Client: The target is TsaB, the dimerization subunit of the tRNA threonylcarbamoyltransferase complex, from the Terrabacteria group: MRILAIETATSLGSVALLQDGDPVAVITEFVPRRHLEWLAPALRQLLETTGWTVAQVEAVAVSTGPGSFTSLRIGIATAITWARAKGIPAAGVPTLDAVALGTHAAGLVCAMLDVRRGEVAGALYTRDGSIHRIMDDIVGPVAHVVERLPAGPLTFSGDALARYADAVTAMRPDAVLAPRAQWSPTAVSVGRLGWDRLARGEQDDLYRLWPIYARAPVDQA

The starting nanobody, numbered sequentially, is: DVQLVESGGGLVQAGGSLRLSCAASGFTFSLNDMYWGRQAPGKGREWVSGINLFGTRKAYASSVKGRFTISRDNAKNTLYLQMNNLKPEDTALYYCVKERVDDDYYIPGRPISYYWGQGTQVTVSS

The predicted pose of the binder on its target:
């Protein structure tokens, strides 16, 4: 199965082509506030490098958040537009799942993203070559997330460590912090996780990946 | 400052047509999904239609589907609503609407707030 993967949750934009879950080509670039003008050229270059045609892409995987709202909208809208135009399935991938898969540590992994305004989004996984989520996303101050984690050996990853590594270490002196190179979600991880779902016959309703309707009127808020 | 300025409303007989426009400024229009909402006399606000940033996906409330067409011109920072076969129950103040998310992180499941324009009145006589 030939999969196109799109990851635009952070300033590190990433696109990949995968065959049967294995990466064939990857473009990763630091593109703060430039995802829109970057994405289409990056996708064209990816296809040119591999010699794949648009018609040879059989599915699309895309990260669905948490992430920068504008950059996620661009990536998800591109994935939906591609999937609709070609009549192919799409799979959404939680951003924290992609961070956890990209963290090369065995055992328990806490993936945490800095979601701004003094908050992080965190989730807990077991990792043994693949990931298994064992906790729903928790959003709040870093102490709030860390307090809910089990005792014992634990690797932390994700871009929240750029701001909160000292706080994590103070609360858990035995914490292992993943290398900075492993903190960002990548399209390779998104593509692998999307392929795992698609190989099981799972896919997402394109309309529900990113709804385009206003919520109920303000007098109901 | 986000500004959403609606125009094109007026008085029209049932079965008639109007085209609403929304001039947008103070944000990057081409990076935003856009919406039309309305508020009938004595009722709450309701959504009418939405369009994604590329103009490739559109949604409509069931009450207007097949009669209303949303569109956008990203080069002109303008949102449109073509309203055909108007009915008296379409009488409302019509608003251009965008999500309040420009500098924010998207967190799945967390509520989103909105910017609403001043509105343009549409009155459909029987």
């Amino acid at each position: 199965m030939r999969i196109l993967a799109i990851e635009t949750a952070t300033s590190l934009g990433s696109v990949a082509l995968l065959q049967d879950g294995d990466p064939v080509a990857v473009i990763t670039e630091f593109v703060p506030r430039r995802h829109l003008e970057w994405l289409a050229p990056a996708l064209r270059q990816l296809l040119e490098t591999t010699g794949w045609t648009v018609a040879q892409v059989e599915a699309v995987a895309v990260s669905t958040g948490p992430g920068s709202f504008t950059s996620l909208r661009i990536g998800i809208a591109t994935a939906i537009t591609w999937a609709r135009a070609k009549g192919i399935p799409a799979a959404g991938v939680p951003t924290l799942d992609a961070v956890a898969l990209g963290t090369h540590a065995a055992g328990l992994v806490c993936a945490m993203l800095d979601v701004r305004r003094g908050e992080v989004a965190g989730a807990l996984y077991t990792r043994d070559g693949s990931i298994h989520r064992i906790m729903d996303d928790i959003v709040g101050p870093v102490a709030h997330v860390v307090e809910r984690l089990p005792a014992g050996p634990l690797t932390f990853s994700g871009d929240a460590l750029a701001r909160y590594a000292d706080a994590v270490t103070a609360m858990r002196p035995d914490a292992v912090l993943a290398p900075r190179a492993q903190w960002s979600p990548t399209a390779v991880s998104v593509g692998r996780l999307g392929w795992d779902r698609l190989a099981r016959g799972e896919q997402d309703d394109l309309y529900r990946l990113w709804p385009i309707y206003a919520r109920a009127p303000v007098d109901q808020a | 400052d986000v500004q959403l300025v609606e125009s094109g409303g007026g008085l029209v007989q049932a079965g008639g047509s109007l085209r609403l426009s929304c001039a947008a400024s103070g944000f990057t229009f081409s990076l935003n999904d856009m919406y039309w909402g309305r508020q009938a006399p004595g009722k709450g606000r309701e959504w009418v239609s939405g369009i994604n940033l590329f103009g490739t996906r559109k949604a409509y409330a069931s009450s207007v589907k097949g009669r209303f067409t949303i569109s956008r011109d990203n080069a002109k920072n303008t949102l449109y609503l073509q309203m055909n076969n108007l009915k008296p129950e379409d009488t409302a103040l019509y608003y251009c609407v965008k999500e309040r998310v420009d500098d924010d992180y998207y967190i799945p499941g967390r509520p989103i707030s909105y910017y609403w324009g001043q509105g343009t009145q549409v009155t459909v006589s029987s």

Consultant: Every structure and effect here comes from comparing computed predictions, not from measurement.

Client: The first design swaps T to S at position 56, E to V at 99 and D to K at 104. On the target, the originals bond to T81 and R84, R73, and F69's backbone, respectively. Should I worry about binding?

Consultant: Yes, it is predicted to worsen greatly. Binder K104 keeps the backbone bond but sits beside the target's positive R117, while the bonds to T81, R84 and R73 disappear. Any of these changes could contribute.

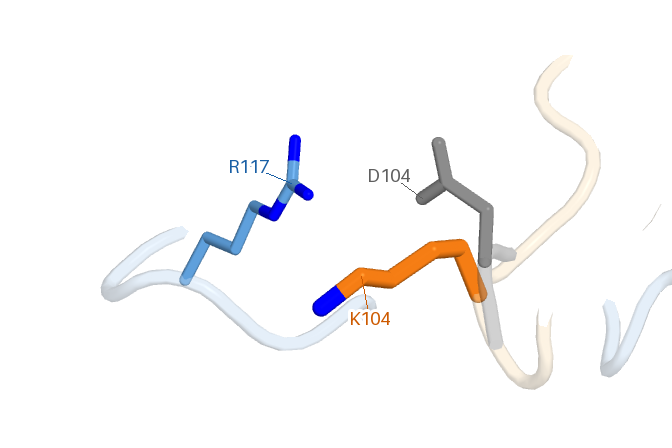
D to K at position 104 near target R117, with the old side chain gray, the new orange and target residues blue. These views use one predicted model apiece and draw its polar contacts as dashes; the text counts only contacts that most of the models share.

Client: What's the verdict on K to T at position 58, where the lysine only grazes target I212?

Consultant: Neutral: predicted binding is about the same. Threonine grazes I212 too, and the starting nanobody remains the current lead.

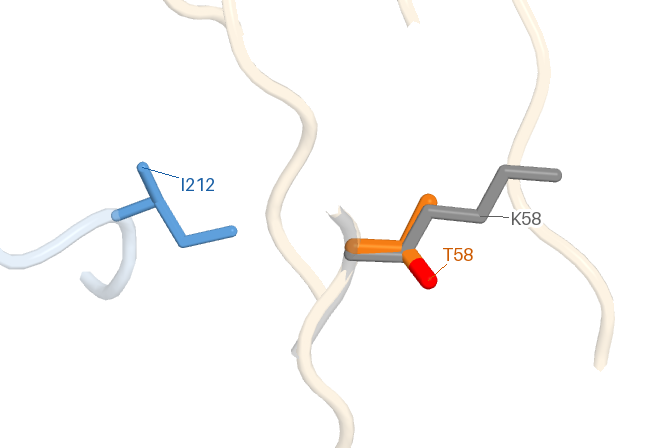
K to T at position 58, beside target I212.

Client: Which way does binding move with Y to F at position 105, I to Y at 112 and Y to S at 114? Binder Y105 rests against target P66 to S68, V115 and R116; the others make little contact.

Consultant: Sharply downward, in the prediction. Binder F105 loses target P66 and S114 has no lasting partner, although Y112 gains target F69 and R215. The tyrosine hydroxyl at 105 may matter, but its effect isn't isolated.

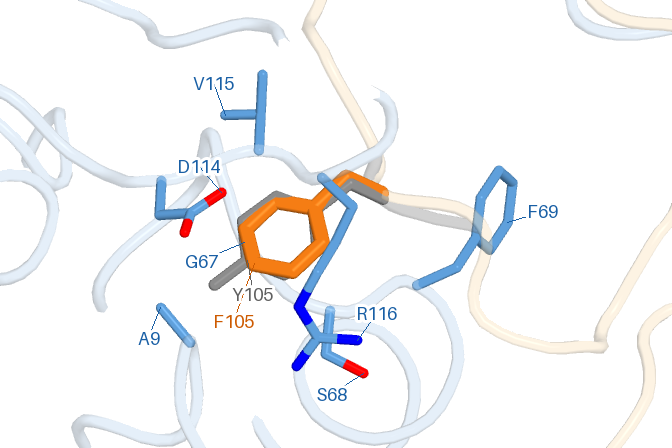
Y to F at position 105, with target G67, S68, V115 and R116.

Client: Does binding survive L to F at position 53, R to Y at 110 and Y to L at 114? In order, the originals touch target R73, pair with E119 and brush Y213.

Consultant: No, it is expected to weaken severely. The new side chains reach target A77, W210, V139 and P217, but the E119 salt bridge goes, as does binder T56's bond to target T81. Added packing apparently can't repay those losses.

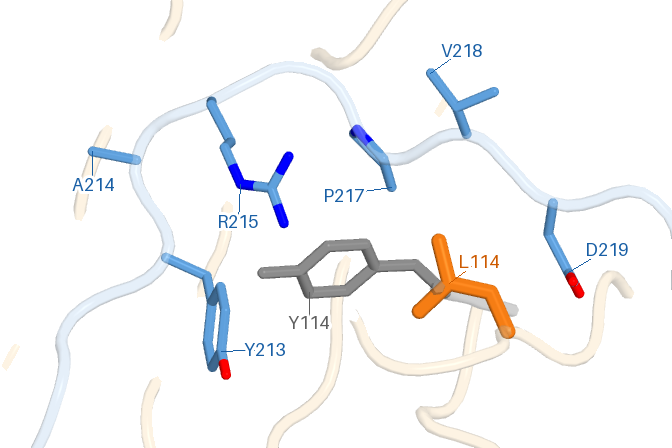
Y to L at position 114, with target Y213 and P217.

Client: With Y to W at position 35, T to E at 56 and Y to W at 114, does the binder hold on differently? The originals respectively contact target I212 and Y213, bond to T81 and R84, and skim Y213.

Consultant: Yes, its modelled hold loosens. Binder E56 pairs with target R84 and W114 meets target A216, but W35 makes only faint contact, perhaps because its larger ring fits poorly.

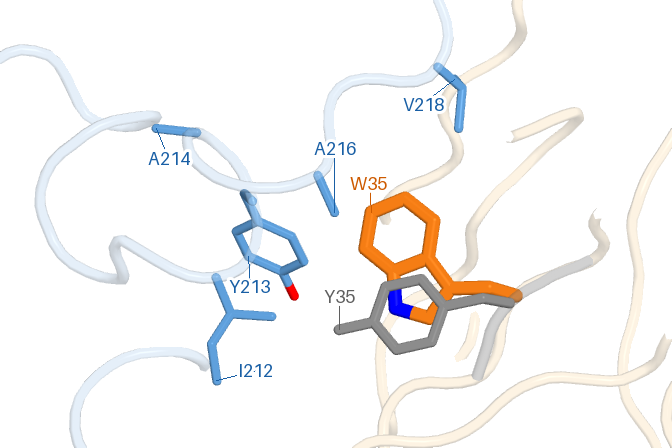
Y to W at position 35, with target I212, Y213 and A216.

Client: Does recognition improve with N to T at position 52, E to Y at 99 and P to Q at 108? The first grazes target I212, the second engages F69 and R73, and the third lies against G65 and P66.

Consultant: No, predicted recognition is far worse. No reliable binding arrangement emerges, so contacts can't explain why.

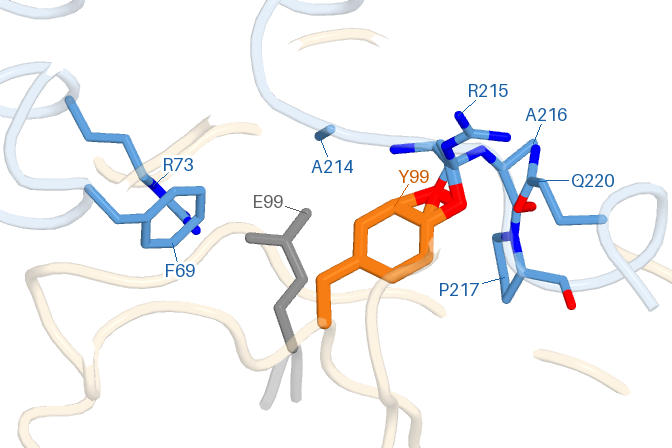
E to Y at position 99, with target F69 and R73.

Client: I'm worried N to V at position 32 might hurt binding, though the asparagine only brushes target R73. Should I be?

Consultant: Yes, binding is predicted to worsen. Valine brushes R73 as well, so the contacts offer no clear explanation.

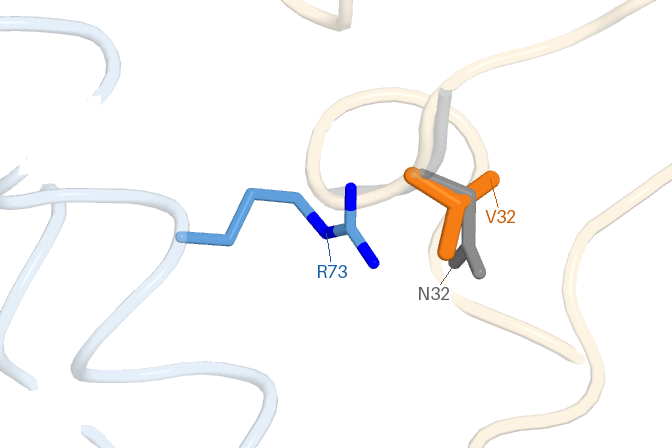
N to V at position 32, beside target R73.

Client: What's the verdict on L to E at position 31, K to T at 58 and D to E at 102? Binder L31 touches target L36, T70 and I74, with a backbone bond to R73; the others hardly engage.

Consultant: Favourable: predicted binding improves, making this the current lead. Binder E31 keeps those contacts, and E102 forms a salt bridge with target R117. Glutamate's extra reach over aspartate plausibly helps, though the swaps share the credit and all carry forward.

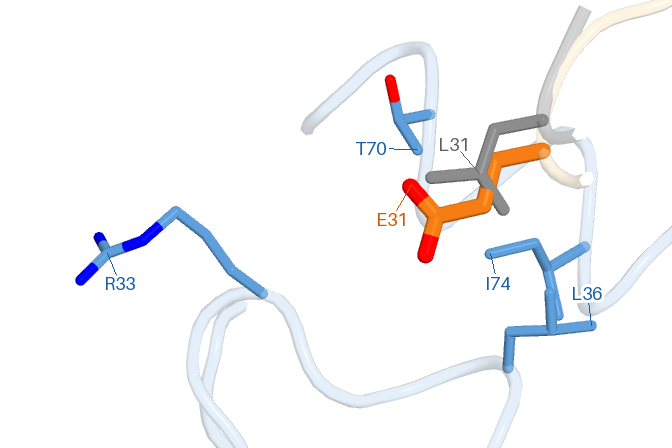
L to E at position 31, with target L36, T70 and I74.

Client: Which direction does binding take with E to P at position 31, F to R at 54 and R to S at 57? On the target, the first meets L36, T70, R73 and I74; the second L36, A77 and T78; the third I80, R84, W210 and I212.

Consultant: Steeply downward, as modelled. Binder R54 and S57 hydrogen-bond to target T78 and R84 but give up their packing, while P31 loses target L36 and the R73 bond. Uncovering nonpolar surface is a likely cost.

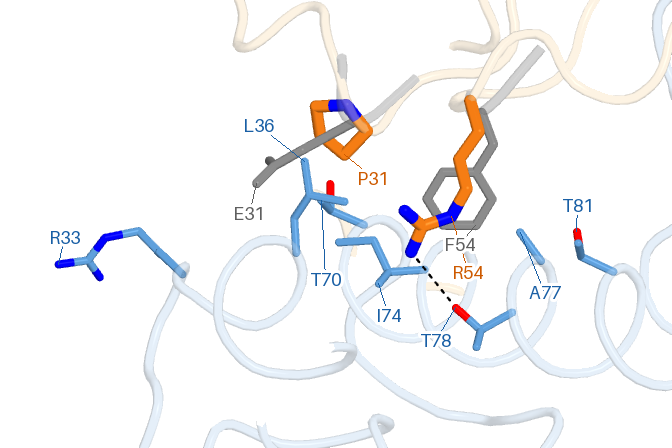
E to P at position 31 and F to R at 54, with target L36, I74 and T78.

Client: Does binding stay intact after N to P at position 32, T to S at 56 and E to L at 99? In the current lead, these respectively bond to target R73, bond to T81, and salt-bridge R73 and R215.

Consultant: No, computed binding is much weaker. All those links vanish, although binder L99 still touches target F69. Leaving the target arginines without this acidic partner probably contributes.

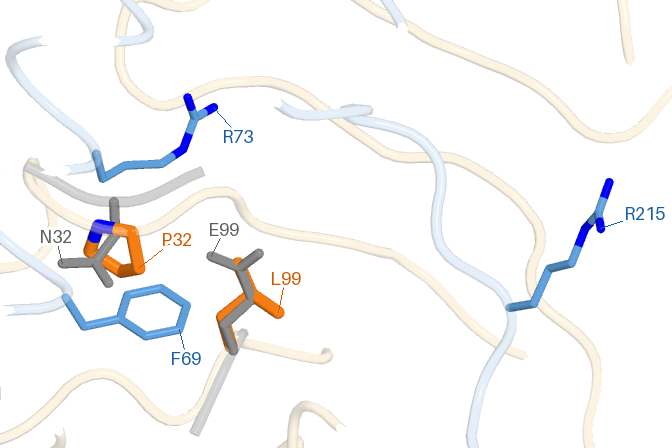
E to L at position 99 and N to P at 32, with target F69, R73 and R215.

Client: Does the hold change with just N to D at position 32, where asparagine hydrogen-bonds to target R73?

Consultant: Not really; the predicted hold is similar, and the swap isn't kept. Aspartate makes a salt bridge instead, perhaps adding little because target R73 already pairs with binder E99.

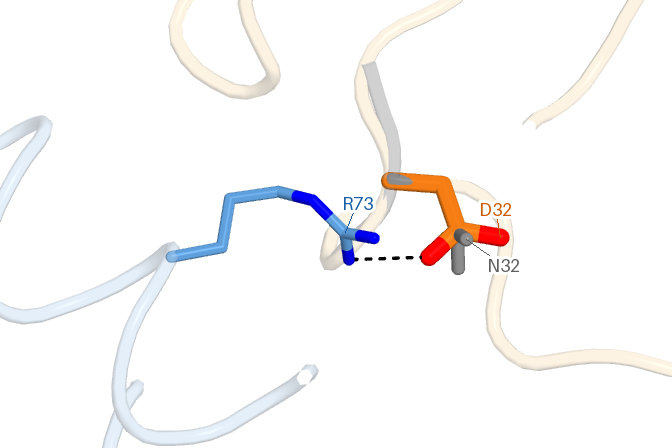
N to D at position 32, beside target R73.

Client: Is recognition improved by Y to F at position 35, D to Q at 104 and Y to R at 105? The first touches target I212 and Y213, the second bonds to S68, F69 and T70, and the third nestles among P66, G67, V115 and R116.

Consultant: No, it is predicted to worsen greatly. Binder Q104 loses the hydrogen bonds, F35 loses target Y213, and R105 brings positive charge beside target R116. Lost bonds and repulsion may both count.

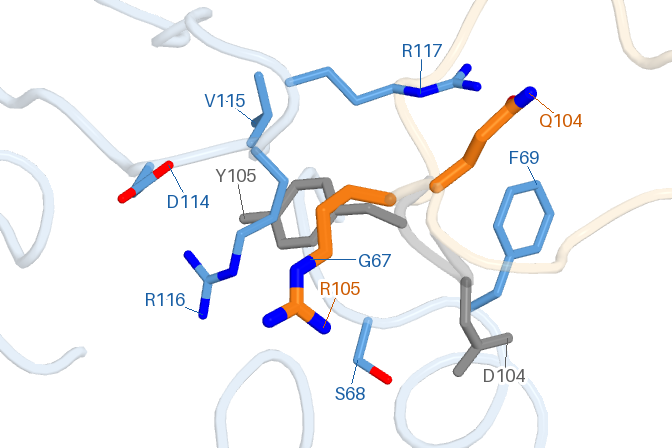
Y to R at position 105 and D to Q at 104, with target S68, R116 and R117.

Client: Should I worry about P to V at position 108, which lies against target G65 and P66?

Consultant: No, it seems to leave predicted binding alone. Valine covers the same residues, suggesting another compact nonpolar side chain suffices. The current lead keeps proline.

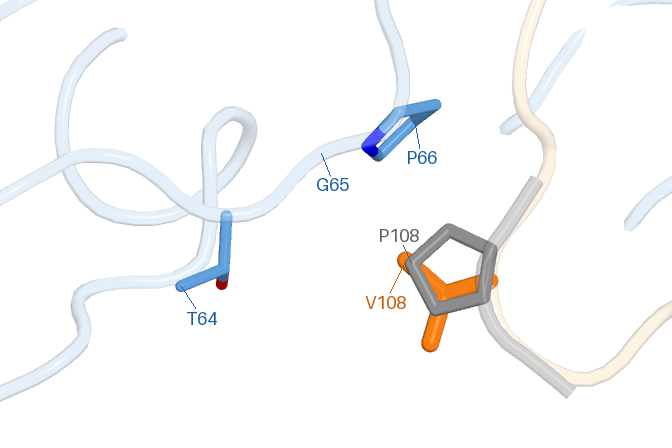
P to V at position 108, with target G65 and P66.

Client: What's the verdict on R to F at position 57? The arginine touches target I80, R84 and I212 and bonds to W210's backbone.

Consultant: Favourable: modelled binding improves, and this becomes the current lead. The ring settles among target I80, R84, L206, Y207 and W210. It probably suits this largely hydrophobic patch while removing repulsion from R84.

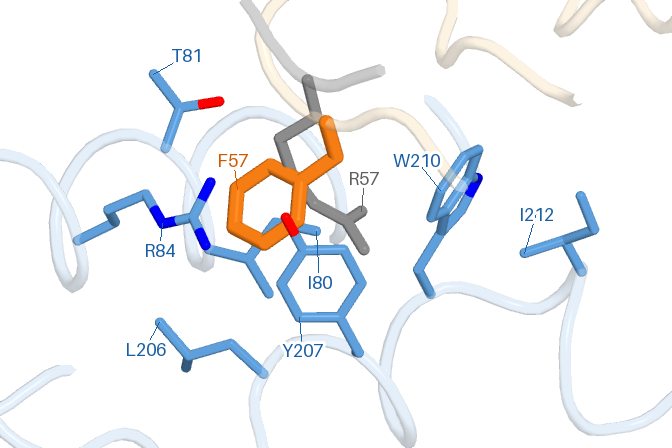
R to F at position 57, with target I80, R84, L206, Y207 and W210.

Client: Which way does binding go with T to K at position 58, restoring lysine? The threonine skims target Y207 and W210.

Consultant: Downward: predicted binding deteriorates, so threonine stays. Lysine finds no stable partner, and binder L53 loses target I74. These alternatives are equivalent in the starting nanobody, so the effect seems to depend on the other swaps.

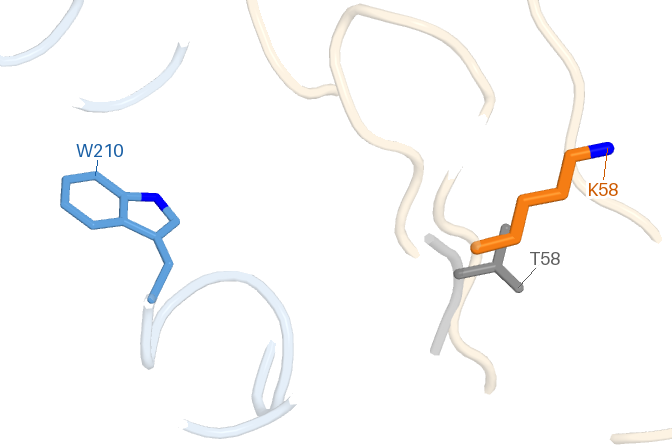
T to K at position 58, near target W210.

Client: Does F to Y at position 54 improve recognition? That ring covers target L36, A77 and T78.

Consultant: No, predicted recognition is essentially unaffected, and phenylalanine stays. Tyrosine keeps the packing and adds a hydrogen bond to T78, which may merely replace one with water.

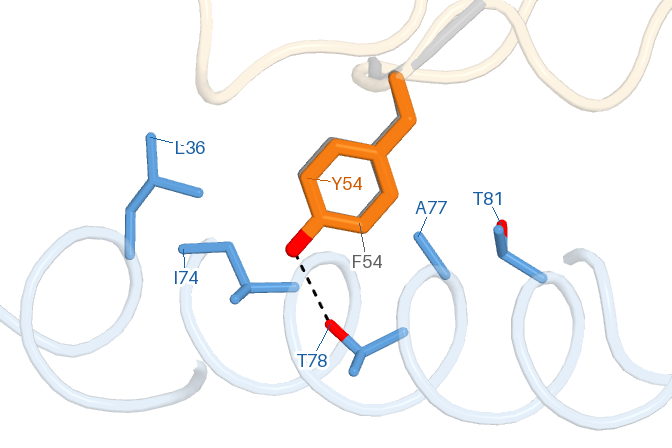
F to Y at position 54, with target L36, A77 and T78.

Client: Which design is best overall?

Consultant: The current lead, predicted to bind far better than the start. It carries L to E at position 31, R to F at 57, K to T at 58 and D to E at 102: DVQLVESGGGLVQAGGSLRLSCAASGFTFSENDMYWGRQAPGKGREWVSGINLFGTFTAYASSVKGRFTISRDNAKNTLYLQMNNLKPEDTALYYCVKERVEDDYYIPGRPISYYWGQGTQVTVSS

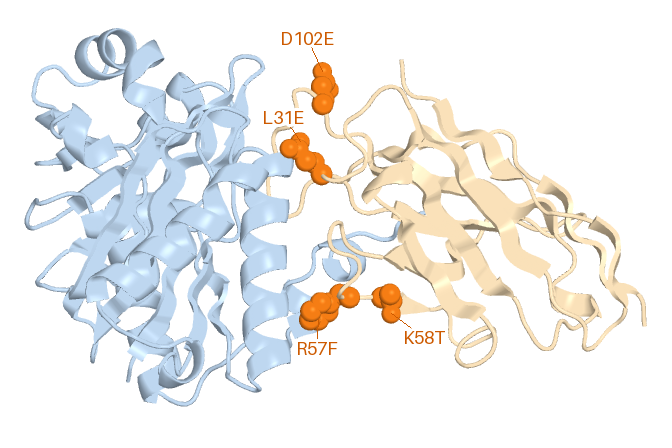
The final complex, with the target pale blue, the binder pale orange and changed side chains as orange spheres.

Client: What does this target want from a binder?

Consultant: The predictions favour acidic side chains facing its arginines: binder E99 at target R73, and binder E102 and D103 at target R117. They also favour aromatic rings on its hydrophobic helical surfaces, with F or Y at binder position 54 and F at 57, accompanied by T at 58. Along the target stretch from G65 to T70, they favour binder D104 for hydrogen bonds, Y105 and Y106 for packing, and compact P or V at 108. Binder position 32 does best polar, and T56 supplies a bond to target T81.

They argue against positive charge at binder positions 57, 104 and 105, all near target arginines, and against trading away the salt bridge at 99 or the ring at 54. Except at 57, those warnings rest on combined swaps, so each is less certain individually.